# Substitutions at the binding face of a two-helix contact surface on a GAF domain-containing protein

The target was the GAF domain-containing protein from a Thermoproteota archaeon.

Target sequence: MSIKRKFILTLKEIEKIVNTTNLDSRGKVKEILKFLRKNFEKYNWIGIYLLQGDKLFLYEYEGNRETQHKVISLDKGLCGLAAREKRIINVSDVSLNPYYLECFPETKSELVVPIFKDGIVIGEIDIDSYKLNAFDSNDEWFISKVANLISEII

Starting binder sequence: NREEEARRIQDFEKEMSEYYQKLKEEIRKYRKLLSPRGREKVWRRAEREIERQGRRYGVGEEYLRLFKKAYRKRLDKFYRELERQ

Backbone model:
């Protein structure tokens, strides 16, 4: 099975979670994050931050470790960079990136995808991987689709 | 445009990450690179490679300056880690 087909099948299951489960918005997000981690071993930690004023607040996460960054200022880290520049931030090696704010010592690469609603950034998906260069353009495309689905429930 | 620039920076960072992994292997293999003189030689080689790849990928000078600082900091941390072993 091609990786693109796996992404498409995963999106169909996420749509089911959004549309058919009897859960509140937070519960739906939690199930989506659990499913992402179940299907993609390289997604070692996944969090959703919501933008409120000039700060990003951790809304939900899945991973083996609790982050110390429950509130992130827009001028800090890769999450701040993604929100300010309103674009995907994909860093193949966080240890060499000048903007990186360390969340976990094991993290080697990071993908941050803004969540848009009506053209406005309302939050972002933040993914940490313990592998170098974990995210390619297919991951970017896929997580952007997930962000669109999450925007419907938050 | 900003998306094209971001892609060039991503490619540059991937290249420099691969170079960094090879550099760490070399430092582990050759004891002479642990001396103060060896460390300076390693940094000068890395700095030249950063500049070469920066030109190759068209990375802007301000980002390149920040990248060099981050790279040096990470390399110094690696040397400290080796000293604890």
């Amino acid at each position: 099975m091609s990786i693109k087909r796996k992404f498409i099948l995963t999106l169909k299951e996420i749509e089911k979670i959004v549309n058919t489960t009897n859960l509140d918005s937070r519960g739906k997000v939690k199930e989506i994050l659990k499913f992402l981690r179940k299907n993609f071993e390289k997604y070692n930690w996944i969090g959703i931050y919501l933008l409120q004023g000039d700060k990003l607040f951790l809304y939900e996460y899945e991973g083996n470790r609790e982050t110390q960054h429950k509130v992130i200022s827009l001028d800090k880290g890769l999450c701040g960079l993604a929100a300010r520049e309103k674009r995907i931030i994909n860093v193949s090696d966080v240890s060499l990136n000048p903007y990186y704010l360390e969340c976990f010592p094991e993290t080697k690469s990071e993908l941050v995808v803004p969540i848009f609603k009506d053209g406005i950034v309302i939050g972002e998906i933040d993914i940490d991987s313990y592998k170098l260069n974990a995210f390619d353009s297919n991951d970017e495309w896929f997580i952007s689709k997930v962000a669109n689905l999450i925007s419907e429930i938050i | 445009n900003r998306e094209e620039e971001a892609r060039r920076i991503q490619d540059f960072e991937k290249e420099m990450s691969e170079y960094y992994q090879k550099l760490k292997e070399e430092i582990r293999k050759y004891r002479k690179l642990l001396s103060p003189r060896g460390r300076e030689k390693v940094w000068r080689r890395a700095e030249r490679e950063i500049e070469r790849q920066g030109r190759r990928y068209g990375v802007g000078e301000e980002y390149l300056r920040l990248f060099k600082k981050a790279y040096r900091k990470r390399l110094d941390k690696f040397y400290r880690e080796l000293e604890r072993q």

Nothing here was measured in a laboratory: the structures were computed, and the effect of each substitution was likewise called from a structure prediction model's own assessment of the interface.

## E13L

The E13L substitution was predicted to reduce affinity for the target by a large margin. E13 sits on helix 1 of the binder, and in the template it formed a hydrogen bond to N97, a polar residue in a target loop. In the variant, L13 had no reliably predicted placement, so no contact could be assigned to it. The likely reason is polarity: leucine has a purely hydrocarbon side chain and cannot replace a hydrogen bond to N97. The starting design remained the template.

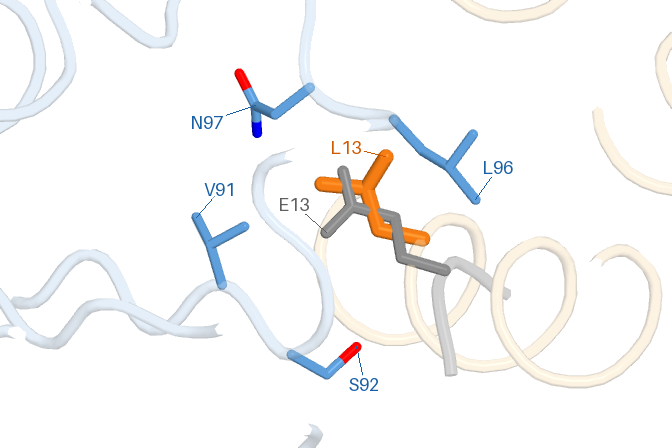
E13L in close-up, with the old side chain in gray, the new one in orange and target residues V91, S92, L96 and N97 in blue. Only one of the repeated predictions is pictured each time, with dashes for its possible hydrogen bonds; the description keeps to bonds found in a majority of the models.

## E13V

Affinity of the binder for the target following E13V, with the template as reference, was predicted to decrease greatly. The same helix 1 position was involved, and the same hydrogen bond from E13 to the target's N97 was at stake. V13, like leucine, could not be placed with confidence. Valine is smaller than leucine but equally unable to hydrogen bond through its side chain, which suggests that lost polarity, more than the size of the replacement, was the problem. The template was unchanged.

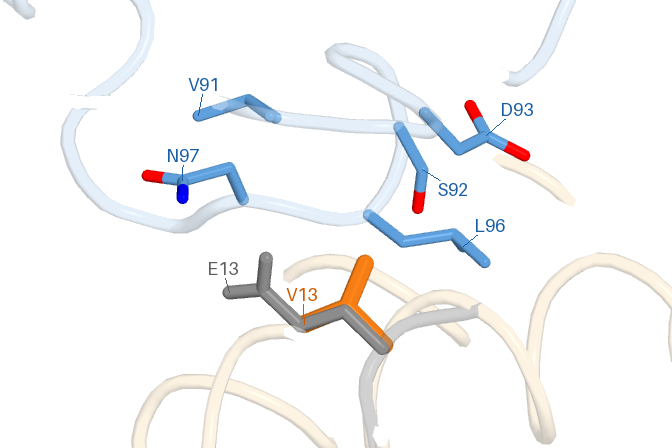
E13V in close-up, with target residues V91, S92, D93, L96 and N97 drawn.

## E13D and F67H

The E13D and F67H substitutions, made together, appeared beneficial to binding in the prediction, by a plain margin. E13 on helix 1 hydrogen bonded to the target's N97, while F67 on helix 3 packed against the target's L96. In the variant, D13 made only light contact with S92 and N97, and H67 only light contact with L96 and P98. Elsewhere, the binder's Y63 gained a hydrogen bond to N97, and R2 lost its packing against E85.

Aspartate keeps the acidic, polar character of glutamate on a shorter side chain, which may be why this position tolerated it. The two changes were not separated, however, so neither can be credited with the gain. Both were carried forward into a new template.

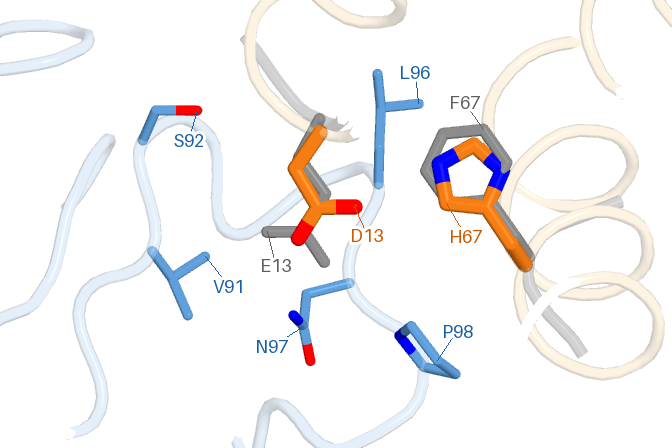
E13D and F67H in close-up, with target residues V91, S92, L96, N97 and P98 drawn.

## K14R

The K14R substitution was predicted to be neutral with respect to affinity for the target. K14, on helix 1, packed against the target's N133 and also hydrogen bonded to S92 through its own backbone. R14 kept the packing against N133, but the backbone hydrogen bond was no longer seen. Arginine and lysine are both long and positively charged, and this shared character probably explains why the exchange cost so little. With no gain predicted, K14 was retained in the template.

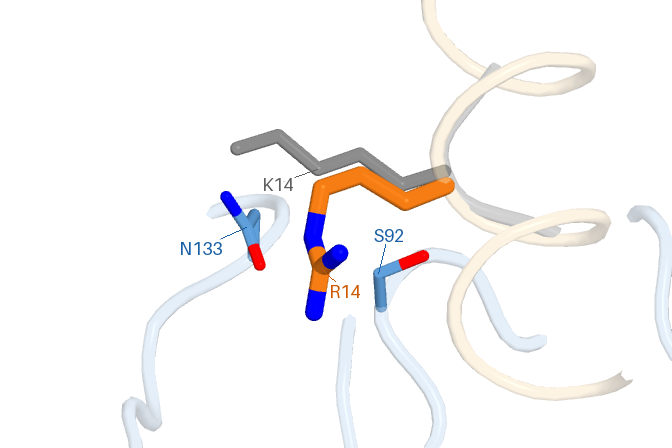
K14R in close-up, with target residues S92 and N133 drawn.

## R2Y

Affinity of the binder for the target following R2Y, with the template as reference, was predicted to decrease. R2 lies near the start of helix 1, and in this template it only grazed the target's E85. Y2 seemed to do more: it hydrogen bonded to E85 and packed against R87. Farther along the helix, though, the backbone hydrogen bond from K14 to S92 disappeared.

The added local contacts therefore did not translate into a better prediction. One plausible reason is charge, since tyrosine is neutral and cannot offer the acidic E85 the opposite charge that arginine carries. R2 stayed in the template.

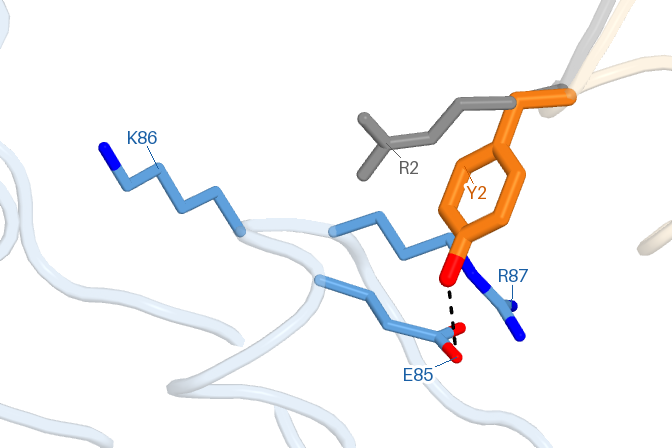
R2Y in close-up, with target residues E85, K86 and R87 drawn.

## R7K and A70E

The R7K and A70E substitutions, made together, appeared strongly detrimental to binding in the prediction. R7, on helix 1, lightly touched the target's E140; K7 made no lasting contact with the target. A70, on helix 3, packed against P98, and E70 packed against both L96 and P98. The binder's L66 also lost its packing against Y99.

At position 70, the change placed a negative charge beside the nonpolar side chains of L96 and P98, an unfavorable match that may have contributed. Because R7K was made at the same time, the share of the loss due to each substitution is unknown. Neither was carried forward.

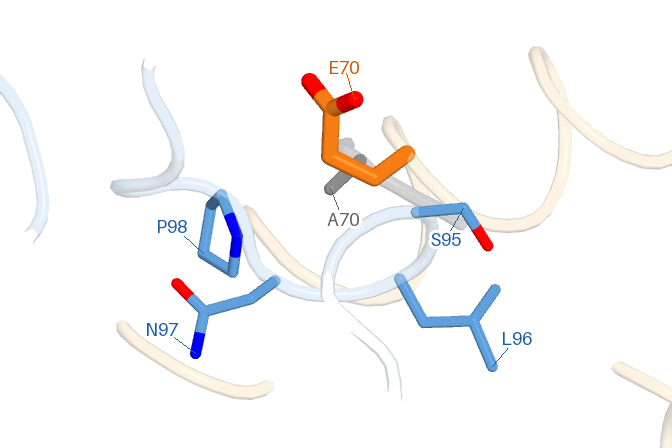
A70E in close-up, with target residues S95, L96, N97 and P98 drawn.

## Y20H

The Y20H substitution was predicted to reduce affinity for the target. Y20, on helix 1, packed against L96 on a target helix, and H20 still did so. The recorded loss lay elsewhere, where Y63 no longer hydrogen bonded to the target's N97. Histidine has a smaller and more polar ring than tyrosine, so it may cover the nonpolar L96 less well even while remaining in contact. The template kept Y20.

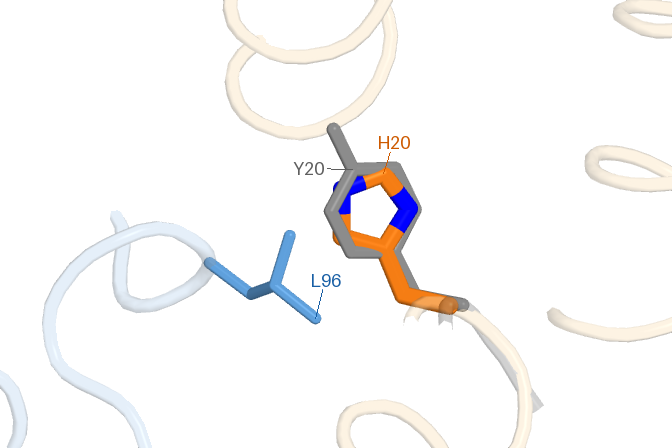
Y20H in close-up, with target residue L96 drawn.

## Y71L

Affinity of the binder for the target following Y71L, with the template as reference, was predicted to decrease greatly. Y71, on helix 3, packed against the target's L96. L71 made only slight contact with it, and the neighboring A70 lost its packing against P98. Leucine is nonpolar, so hydrophobicity alone was apparently not enough here; the loss of a broad aromatic ring is the likelier explanation. Y71 remained in the template.

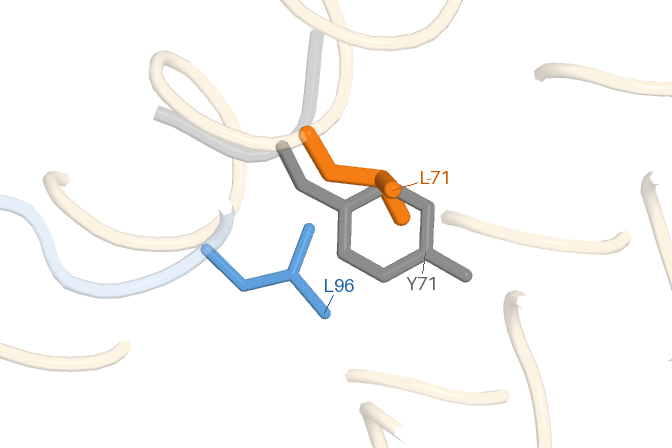
Y71L in close-up, with target residue L96 drawn.

## A70W

The A70W substitution appeared strongly detrimental to binding in the prediction. The small A70 side chain on helix 3 packed against the target's P98. W70, by contrast, had no dependable predicted position. Tryptophan is nonpolar enough to suit a proline, but it is far larger than alanine, and its bulk may have been too much for the space available. The template retained A70.

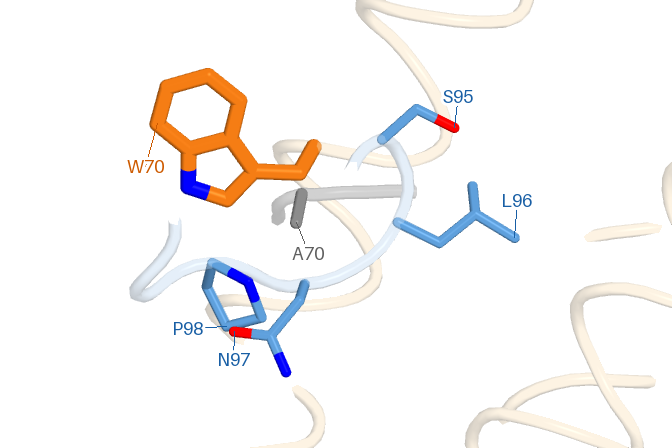
A70W in close-up, with target residues S95, L96, N97 and P98 drawn.

## Q10W

The Q10W substitution was predicted to reduce affinity for the target by a large margin. Q10, on helix 1, packed against N90 in a target strand and hydrogen bonded to E140 in a target helix. W10 packed against N90 and formed a hydrogen bond to it, but the bond to E140 was gone. The binder's A6 also lost its packing against R87.

Tryptophan is much bulkier than glutamine and lacks its amide group, so it was probably a poor substitute between two polar target residues. Q10 was kept.

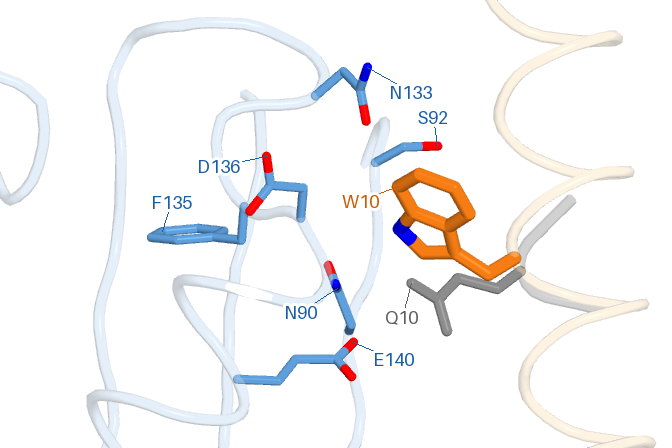
Q10W in close-up, with target residues N90, S92, N133, F135, D136 and E140 drawn.

## A6I

Affinity of the binder for the target following A6I, with the template as reference, was predicted to increase. A6, on helix 1, packed against the target's R87. I6 packed against both E85 and R87. The wider interface also shifted: the side chain of Q10 gained a hydrogen bond to the backbone of N90, and K14 gained packing against S92. In exchange, K14 lost its backbone hydrogen bond to S92, and Y63 lost its bond to N97.

The gain probably reflects size, as isoleucine offers more surface than alanine to the side chains of E85 and R87. I6 was carried forward, giving a new template.

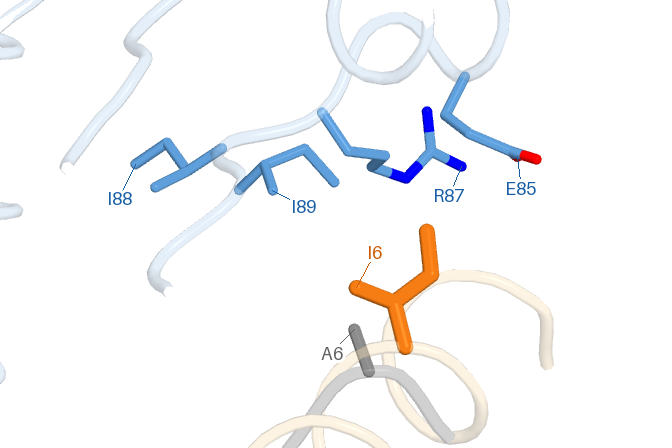
A6I in close-up, with target residues E85, R87, I88 and I89 drawn.

## H67N

The H67N substitution appeared detrimental to binding in the prediction. H67, on helix 3, lightly touched the target's L96 and P98, and N67 touched the same two residues just as lightly. The variant even regained the backbone hydrogen bond from K14 to S92. The listed contacts therefore do not explain the decline. Asparagine does lack histidine's aromatic ring, but whether that mattered here remains uncertain. H67 stayed in the template.

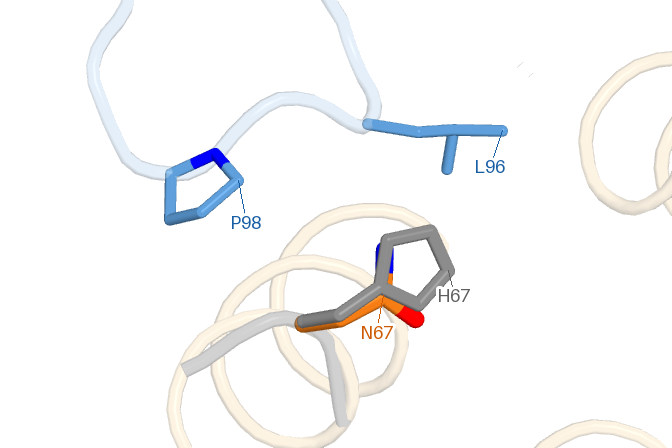
H67N in close-up, with target residues L96 and P98 drawn.

## R74S

The R74S substitution was predicted to enhance affinity for the target. R74, on helix 3, packed against S95 and L96 at a target helix. S74 kept only the contact with S95, while at the other end of the interface R2 gained packing against R87.

Fewer contacts at position 74 thus accompanied a better prediction. A possible reason is that serine, being small and uncharged, suits the small polar S95 while removing a charged side chain from the nonpolar L96. S74 was carried forward, giving a new template.

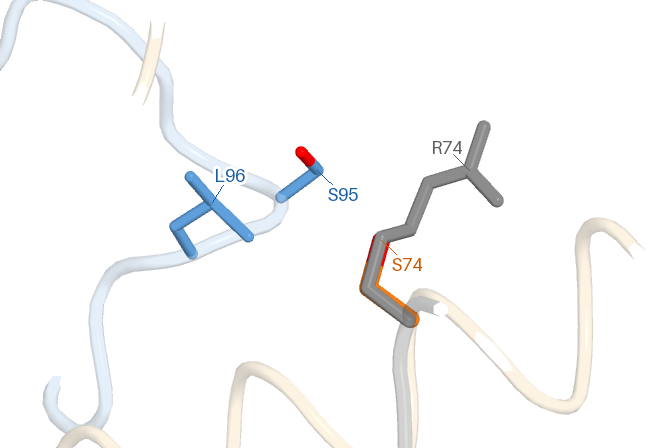
R74S in close-up, with target residues S95 and L96 drawn.

## K14E

Affinity of the binder for the target following K14E, with the template as reference, was predicted to decrease greatly. K14 on helix 1 packed against the target's S92 and N133. E14 packed against N133 and hydrogen bonded to it, but lost S92; on helix 3, S74 also lost its packing against S95.

A new hydrogen bond was evidently not sufficient compensation. Since arginine had been tolerated at this position, the reversal from positive to negative charge is the most likely cause. K14 was retained.

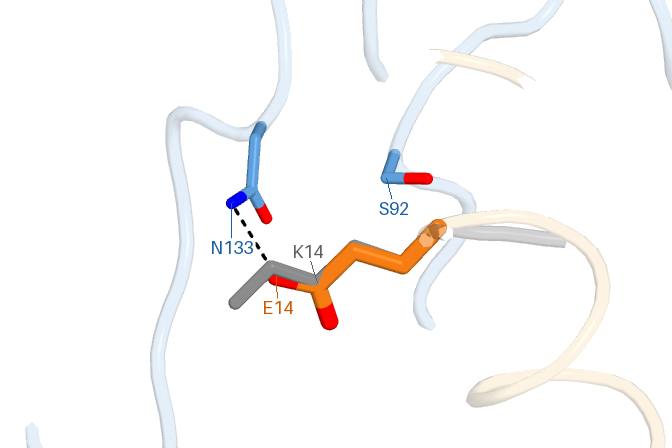
K14E in close-up, with target residues S92 and N133 drawn.

## Y63F and H67F

The Y63F and H67F substitutions, made together, appeared detrimental to binding in the prediction. Both positions are on helix 3. Y63 packed against the target's P98 and Y99, and F63 did the same. H67 had touched L96 and P98 lightly, whereas F67 packed more firmly against L96. Meanwhile, the hydrogen bond from D13 to N97 was lost.

The lost polar contact with N97 may have outweighed the added nonpolar contact with L96. The pair was not separated, so the decline cannot be assigned to either position. The template kept Y63 and H67.

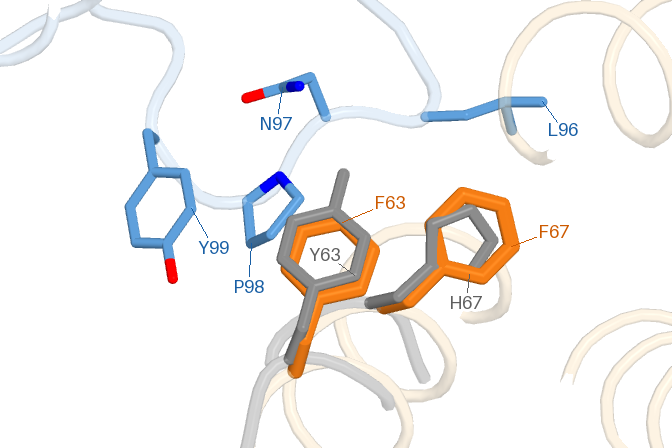
Y63F and H67F in close-up, with target residues L96, N97, P98 and Y99 drawn.

## S74N

The S74N substitution was predicted to reduce affinity for the target. S74, on helix 3, packed against the target's S95. N74 kept that packing and added a hydrogen bond from its side chain to the backbone of S95, yet A70 lost its packing against P98. Asparagine is polar like serine but larger, so its extra size may have disturbed the neighboring contact at a cost the new bond did not repay. S74 was kept.

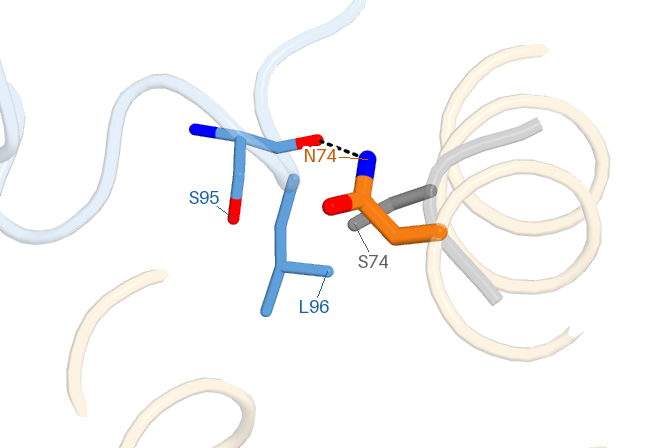
S74N in close-up, with target residues S95 and L96 drawn.

## R2I

Affinity of the binder for the target following R2I, with the template as reference, was predicted to decrease. In this template, R2 on helix 1 formed a salt bridge with the target's E85 and packed against R87. I2 only brushed against both. Three other contacts also went: I6 with E85, D13 with N97, and K14 with S92. Isoleucine has no charge with which to pair with E85, and this is the simplest explanation for the decline. R2 remained in the template.

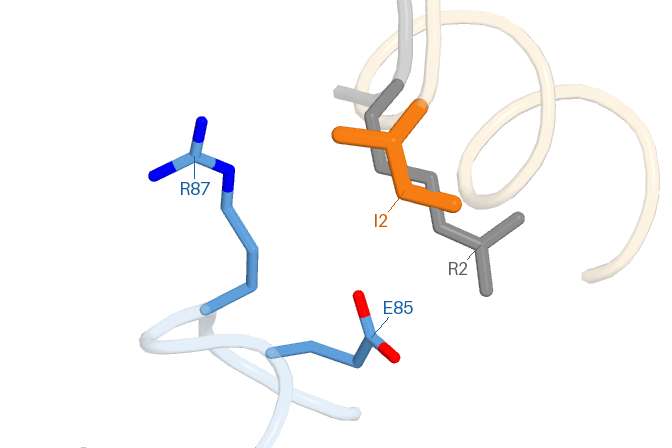
R2I in close-up, with target residues E85 and R87 drawn.

## Y71F

The Y71F substitution appeared inconsequential for binding in the prediction. Y71 on helix 3 packed against the target's L96, and F71 packed against it in the same way. Phenylalanine differs from tyrosine only by lacking the hydroxyl group, so the aromatic ring appears to be what matters here, in keeping with the large predicted loss for leucine. Without a predicted advantage, F71 was not carried forward.

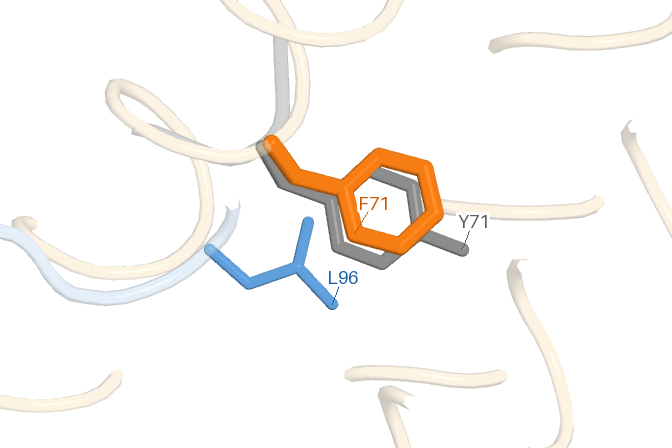
Y71F in close-up, with target residue L96 drawn.

## Q10W and S17L

The Q10W and S17L substitutions, made together, were predicted to reduce affinity for the target by a large margin. Both positions lie on helix 1. The side chain of Q10 hydrogen bonded to the backbone of N90 and packed against N90, while S17 hydrogen bonded to D93 and packed against it. Neither W10 nor L17 could be placed reliably.

Leucine cannot hydrogen bond to the acidic D93, which may have added to the loss. Q10W had already been predicted to be strongly unfavorable alone, however, so the contribution of S17L remains unresolved. Neither substitution was carried forward.

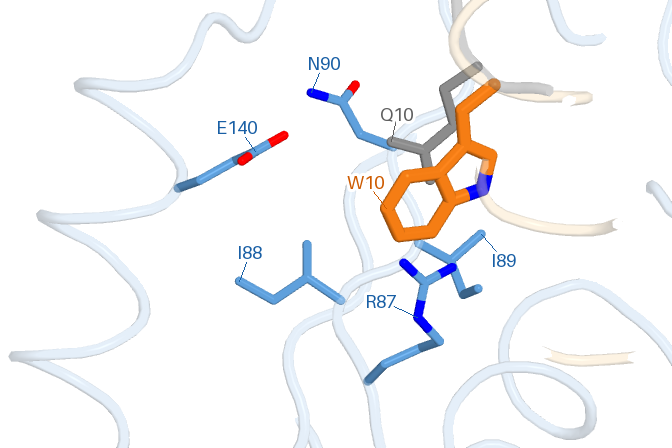
Q10W in close-up, with target residues R87, I88, I89, N90 and E140 drawn.

## The resulting design

The best design overall was the template obtained after R74S. It combined E13D, F67H, A6I and R74S, and its predicted improvement over the starting design was large.

Final binder sequence: NREEEIRRIQDFDKEMSEYYQKLKEEIRKYRKLLSPRGREKVWRRAEREIERQGRRYGVGEEYLRLHKKAYRKSLDKFYRELERQ

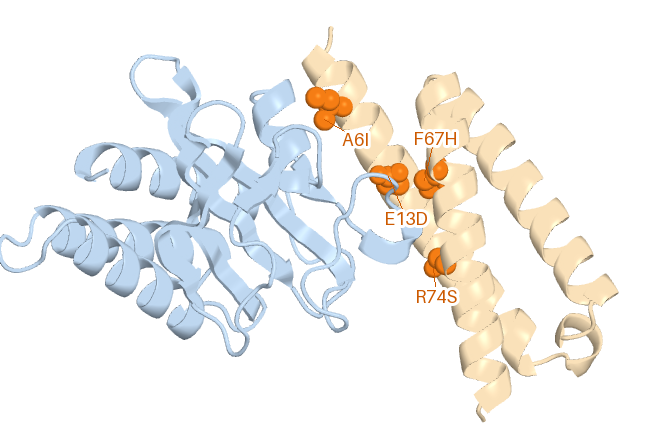
The whole final complex, with the target in pale blue, the binder in pale orange and the side chains that differ from the start shown as orange spheres.

## What this target wants from a binder

The predictions favor a two-helix binder whose helix 1 meets mostly polar and charged target residues, and whose helix 3 covers a more nonpolar patch.

On helix 1, position 2 favors arginine, which can pair with the target's E85; both neutral replacements were predicted to be worse. Position 6 favors isoleucine over alanine against E85 and R87. Position 10 favors glutamine beside N90, and tryptophan should be avoided there. Position 13 favors an acidic side chain near N97 over leucine or valine, although the apparent preference for aspartate over glutamate was seen only together with F67H. Position 14 favors a positive charge near S92 and N133: lysine and arginine were predicted to be about equal, and glutamate much worse. Position 20 favors tyrosine over histidine against L96.

On helix 3, position 71 calls for an aromatic ring against L96, with or without a hydroxyl group. Position 70 favors a small residue near P98; tryptophan was strongly disfavored, and glutamate looked poor in a variant that also changed R7. Position 74 favors small, uncharged serine beside S95 over both arginine and asparagine. At position 67, histidine was preferred to asparagine for reasons the contacts do not reveal, while its comparison with phenylalanine was always coupled to another change.

Some positions are less certain. R7 faces E140, S17 faces D93 and Y63 faces P98 and Y99, and each was altered only alongside another residue. Keeping them is the cautious choice, not an established requirement. Q21 against L132 and L66 against P98 and Y99 also belong to the predicted interface, but neither was varied.

More generally, an added contact was not a reliable sign of improvement. R2Y, K14E and S74N each gained a hydrogen bond yet were predicted to bind less well, whereas R74S gave up a contact and was predicted to bind better. The predictions favor matching charge, size and polarity at each position while preserving the contacts around it.